# A nanobody against a Chitinivorax DUF5329 protein

Our target is a DUF5329 domain-containing protein from Chitinivorax, possibly a single domain of it: MMNKPIMWVALAAAGLIGSAQAALDPDSAHEVEDLLKRMGQSGCTFVHNGDAHTAKEAVAHLRLKLEKAGHRLRTTEDFIDQLASKSNLTGRPYLLRCVGLPEMQSARWLRAELKWMRHRSAAE

Our starting nanobody, numbered sequentially rather than by an antibody scheme: QVQLQESGGGLVQAGGSLRLSCAASGSISSIDAMTWYRQAPGKQREWVATMMKSGGKFYASSVEGRFTLSRDNAKNTVYLQMNSLKPEDTAVYYCNLRQGGASYWGQGTQVTVSS

The site on the target combines loop residues V99, G100, L101, P102 and M104 with helical R38, R108, W109, A112, E113 and W116. Every structure and binding effect here is a computed prediction and may be mistaken. We compare each design with the reference, the best so far, beginning with the starting nanobody.

## T50→W, G55→L, F58→P

These CDR2 mutations are predicted to diminish binding sharply, and no reliable pose emerges. In the reference, T50 hydrogen-bonds to the target's G100 backbone, G55 grazes target W116, and F58 lies against target L101, M104, W109 and A112. Tryptophan may crowd the target loop, while proline removes the aromatic ring and constrains the backbone.

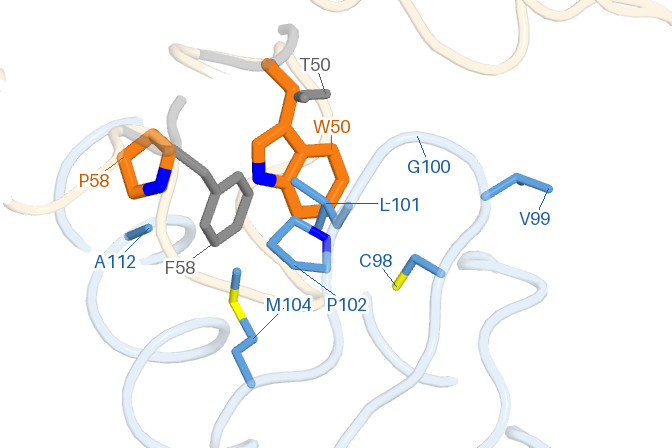
F58→P and T50→W laid onto the reference pose near target G100, L101 and M104, with old side chains gray, new ones orange and target residues blue. These views use one predicted model apiece and draw its polar contacts as dashes; the text counts only contacts that most of the models share.

## A33→V, S54→T, F58→G

This design underperforms badly in silico, with no dependable placement. A33, in CDR1, only brushes the target loop, while S54 hydrogen-bonds to target R38 and E113. Glycine at 58 probably leaves a hydrophobic patch uncovered, though we cannot separate the mutations.

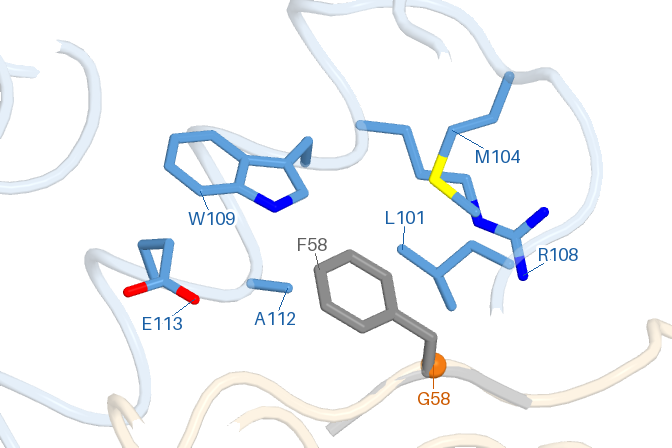
F58→G laid onto the reference pose near target L101, M104, W109 and A112.

## A33→F, F58→Y, Y59→E

The modelled interface deteriorates severely, leaving the pose uncertain. Y59 binds target R108 through its backbone, so glutamate need not add a salt bridge. Tyrosine brings a hydroxyl to the greasy patch at 58, and phenylalanine may be too large at 33.

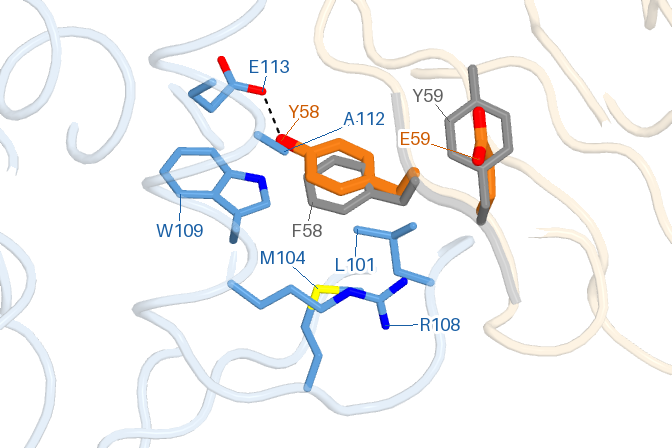
F58→Y and Y59→E near target L101, R108 and W109.

## M52→Y, S54→H

By the score this pair is far inferior, and it finds no convincing pose. Flexible M52 rests on target L101, and little S54 reaches target E113. Rigid rings may fit neither space.

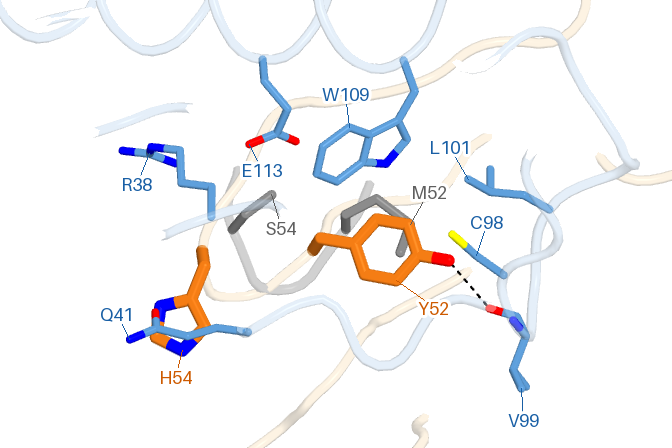
M52→Y and S54→H near target R38, L101 and E113.

## T50→L, F58→L

The double leucine design underperforms in silico. L50 still touches target L101 but has no hydroxyl for the G100 backbone, which bonds to binder Y37 instead as the pose shifts. L58 keeps target M104 and A112, trading L101 and W109 for R108. Binder M52 moves from target L101 to W109 and E113, and binder E64 loses its salt bridge to R108.

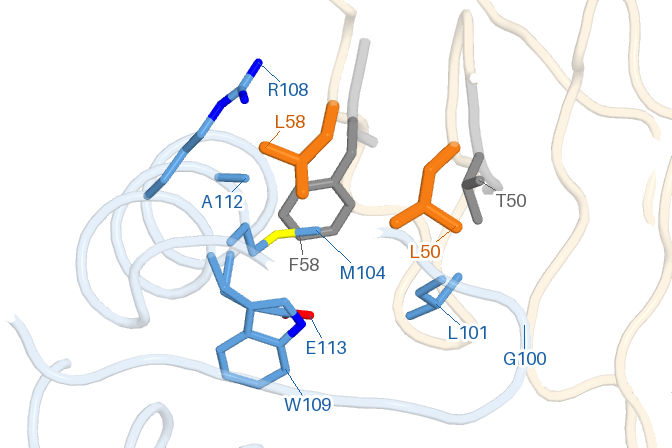
T50→L and F58→L near target G100, L101, M104 and R108.

## T50→Y, G56→E

Here we see a large predicted drop in binding and no trustworthy pose. Tyrosine's hydroxyl probably sits too far out to replace threonine's bond to target G100. G56 skims target E113 and W116, so a glutamate there may meet a like charge.

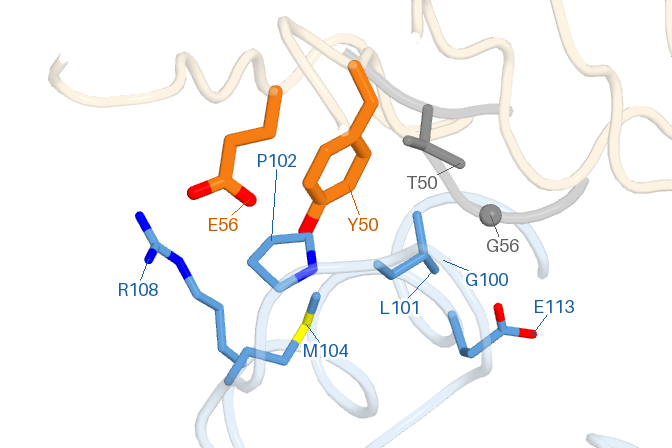
T50→Y and G56→E near target G100, L101 and E113.

## T35→S, F58→L

The modelled interface improves, and this design becomes the reference. Serine keeps the CDR1 hydrogen bond to the target's G100 backbone, and leucine covers the same hydrophobic residues as phenylalanine. Binder E64 loses its salt bridge, so the contacts do not explain the gain. They do suggest that L58 alone does not account for the earlier double leucine setback.

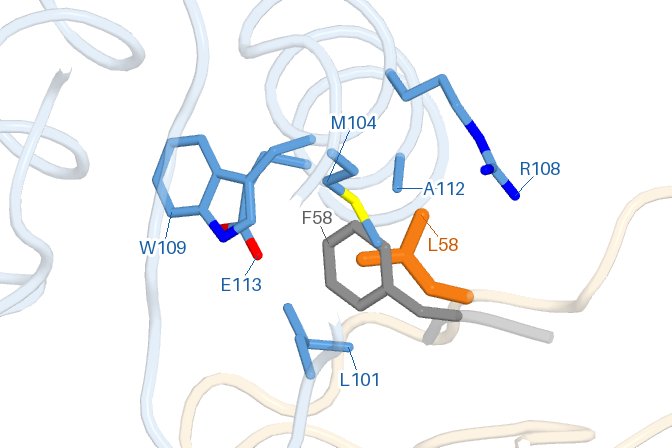
F58→L near target L101, M104, W109 and A112.

## G55→I, R98→M

This pair is far inferior by the score. Isoleucine gains contact with target W109 and E113, and methionine in CDR3 keeps arginine's contact with target V99. But binder S54 loses the hydrogen bonds it makes to E113 and W116 in this reference. A branched residue may strain a turn that suits glycine.

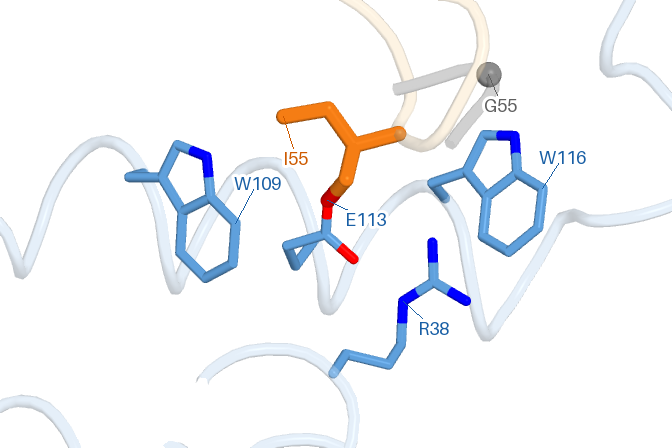
G55→I near target W109, E113 and W116.

## T50→N, L58→A, Y59→D

Together these are predicted to diminish binding greatly, and the placement becomes unreliable. Asparagine is polar but may not reproduce threonine's fit against target G100 and L101. Alanine is probably too short to cover the patch that L58 fills.

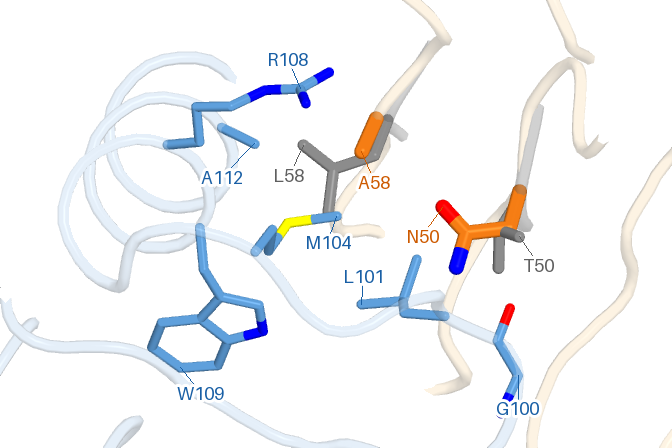
L58→A and T50→N laid onto the reference pose near target G100, L101 and W109.

## G56→K, L58→P, Y59→Q

The design underperforms heavily in silico, without a settled pose. Lysine could in principle pair with target E113. However, proline removes leucine's reach and may distort the strand whose backbone, at 59, binds target R108.

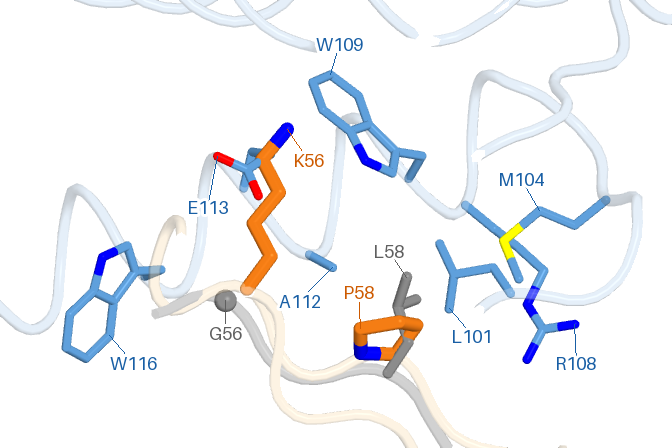
L58→P and G56→K laid onto the reference pose near target R108, W109 and E113.

## S35→N, T50→M, S54→A

Again the modelled interface deteriorates drastically, and no credible pose remains. Each mutation removes a hydrogen-bonding hydroxyl: S35 and T50 bind the target's G100 backbone, and S54 binds target E113. Longer side chains may fit poorly beside that loop.

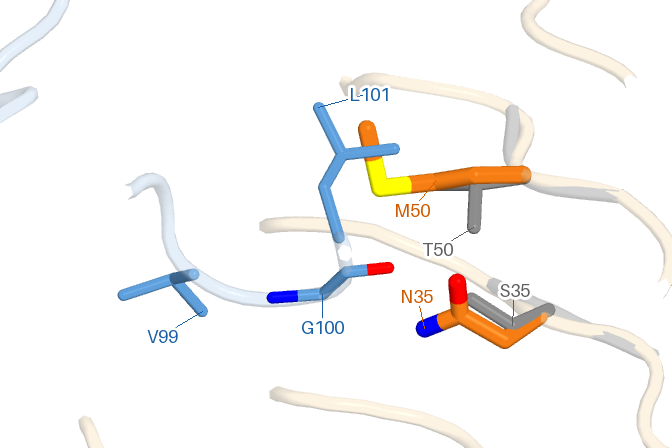
T50→M and S35→N laid onto the reference pose near target V99, G100 and L101.

## M52→F, S54→N

These mutations prove far inferior by the score, with the binder's position unresolved. M52 now lies against target L101 and W109, where a stiff ring may adapt less well. Asparagine may also misplace the hydrogen bonds of S54.

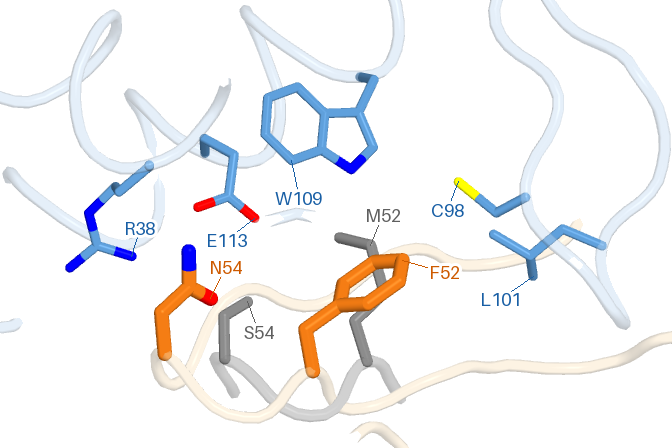
M52→F and S54→N near target L101, W109 and E113.

## G56→V, K57→L

This pair is predicted to boost binding, and we carry both mutations forward. Where glycine barely reaches the target helix, valine nestles against A112, E113 and W116. L57 only grazes target A112, as lysine does. The new nonpolar contact at 56 is the likelier cause, apparently outweighing the loss of binder S54's hydrogen bonds.

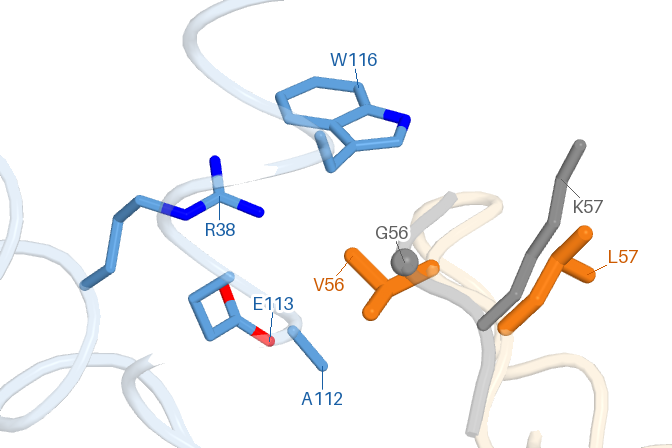
G56→V and K57→L near target A112, E113 and W116.

## D32→Y, S54→A, Y59→L

In silico, this design underperforms by a wide margin. Yet Y32 gains contact with target V99, A54 makes a backbone hydrogen bond to target W116, and L59 keeps the one to target R108. Binder R98 also reaches target G100. These contacts leave the decline unexplained.

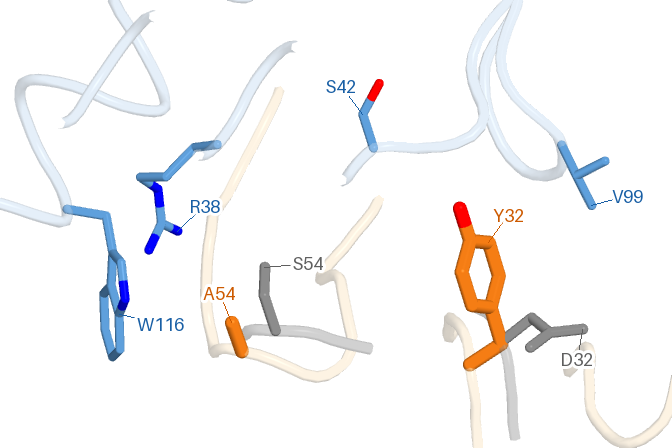
D32→Y and S54→A near target R38, V99 and W116.

## L57→I, L58→W

Predicted binding diminishes markedly. I57 has no lasting contact, while W58 keeps leucine's partners and adds target R108. Meanwhile binder S35 loses its bond to target G100, and framework W47 loses target L101 and M104. The bulky indole may push the loop away.

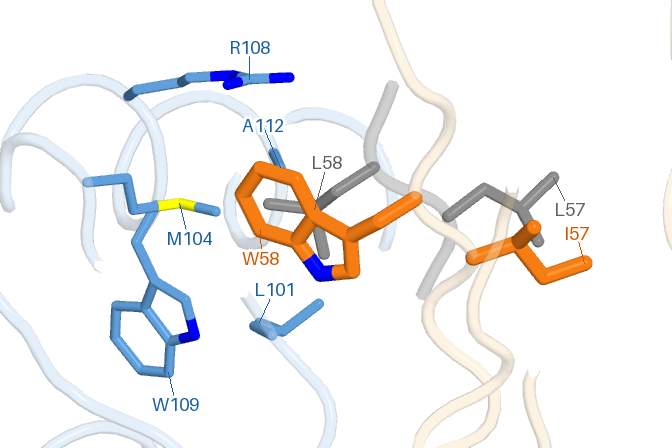
L58→W and L57→I near target L101, M104, R108 and W109.

## V56→N, L58→Y

The modelled interface deteriorates greatly despite new hydrogen bonds, from N56 to target E113 and from Y58 to target W109 and E113. Position 56 gives up target A112, and 58 gives up target M104. Polar bonds, which must compete with water, seem a poor exchange for that nonpolar contact.

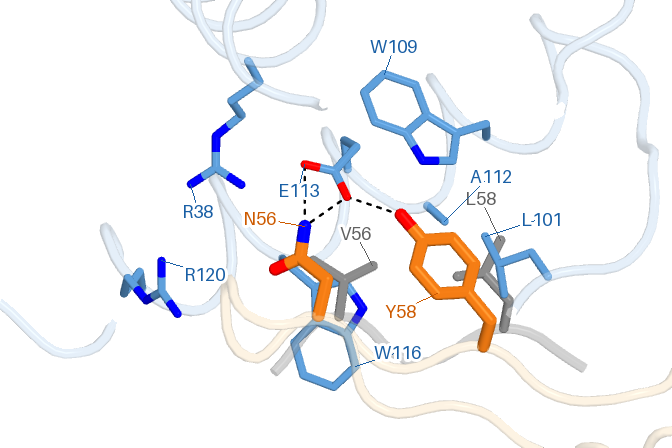
L58→Y and V56→N near target W109, A112, E113 and W116.

## L57→G, L58→G

The double glycine design is far inferior by the score and has no believable pose. L57 hardly meets the target, so stripping L58 from the hydrophobic patch probably matters more. Adjacent glycines may also loosen the strand.

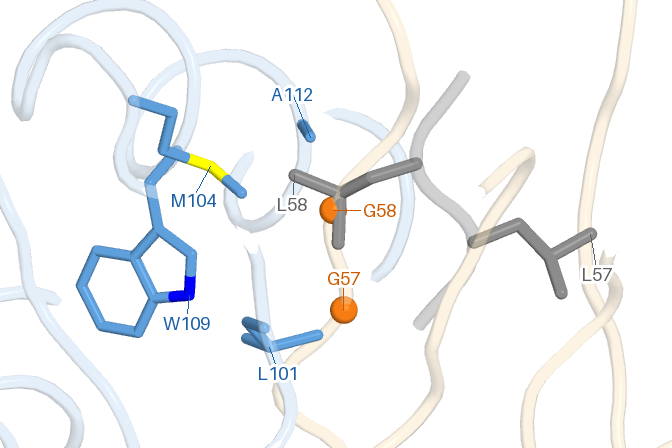
L58→G and L57→G near target L101, M104, W109 and A112.

## L57→K, L58→F, A102→G

This design outperforms the reference in silico and replaces it. K57 and F58 restore the starting residues, with the same target partners as the leucines. Binder position 102, in CDR3, has no stable contact before or after, and binder W47 loses target L101 and M104. The contacts do not reveal why it gains.

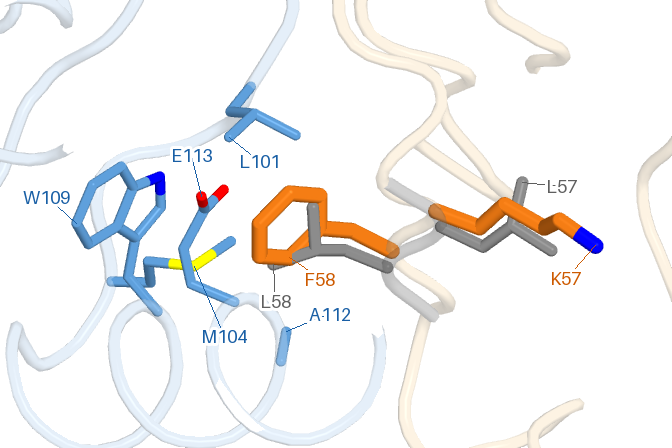
L58→F and L57→K near target L101, M104, W109 and A112.

## What the target wants

That last design is our best overall: QVQLQESGGGLVQAGGSLRLSCAASGSISSIDAMSWYRQAPGKQREWVATMMKSGVKFYASSVEGRFTLSRDNAKNTVYLQMNSLKPEDTAVYYCNLRQGGGSYWGQGTQVTVSS

It retains T35→S, G56→V and A102→G, has a confidently modelled interface, and is far superior to the start by the score.

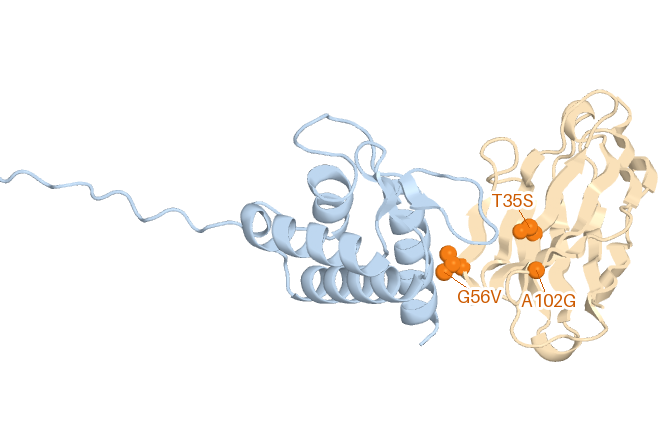
The final complex, target pale blue and binder pale orange, with side chains that differ from the start as orange spheres.

At the target loop, the predictions favor small hydroxyl residues, S35 and T50, bonding to the G100 backbone. Around them, binder M52 covers target L101, W47 meets P102, and R98 meets V99. Toward the helix, they favor phenylalanine or leucine at binder 58, against target L101, M104, W109 and A112, and a compact nonpolar valine at 56, against A112, E113 and W116. Binder Y59 holds target R108 through its backbone, while 57 accepts lysine or leucine.

Because the mutations come in groups, the warnings are inferences. The predictions argue against replacing T50, rings at 52, bulk at 55, polar residues at 56, and tiny residues, proline, tyrosine or tryptophan at 58. Above all, they favor snug nonpolar contact that preserves the bonds to the target loop over simply adding hydrogen bonds.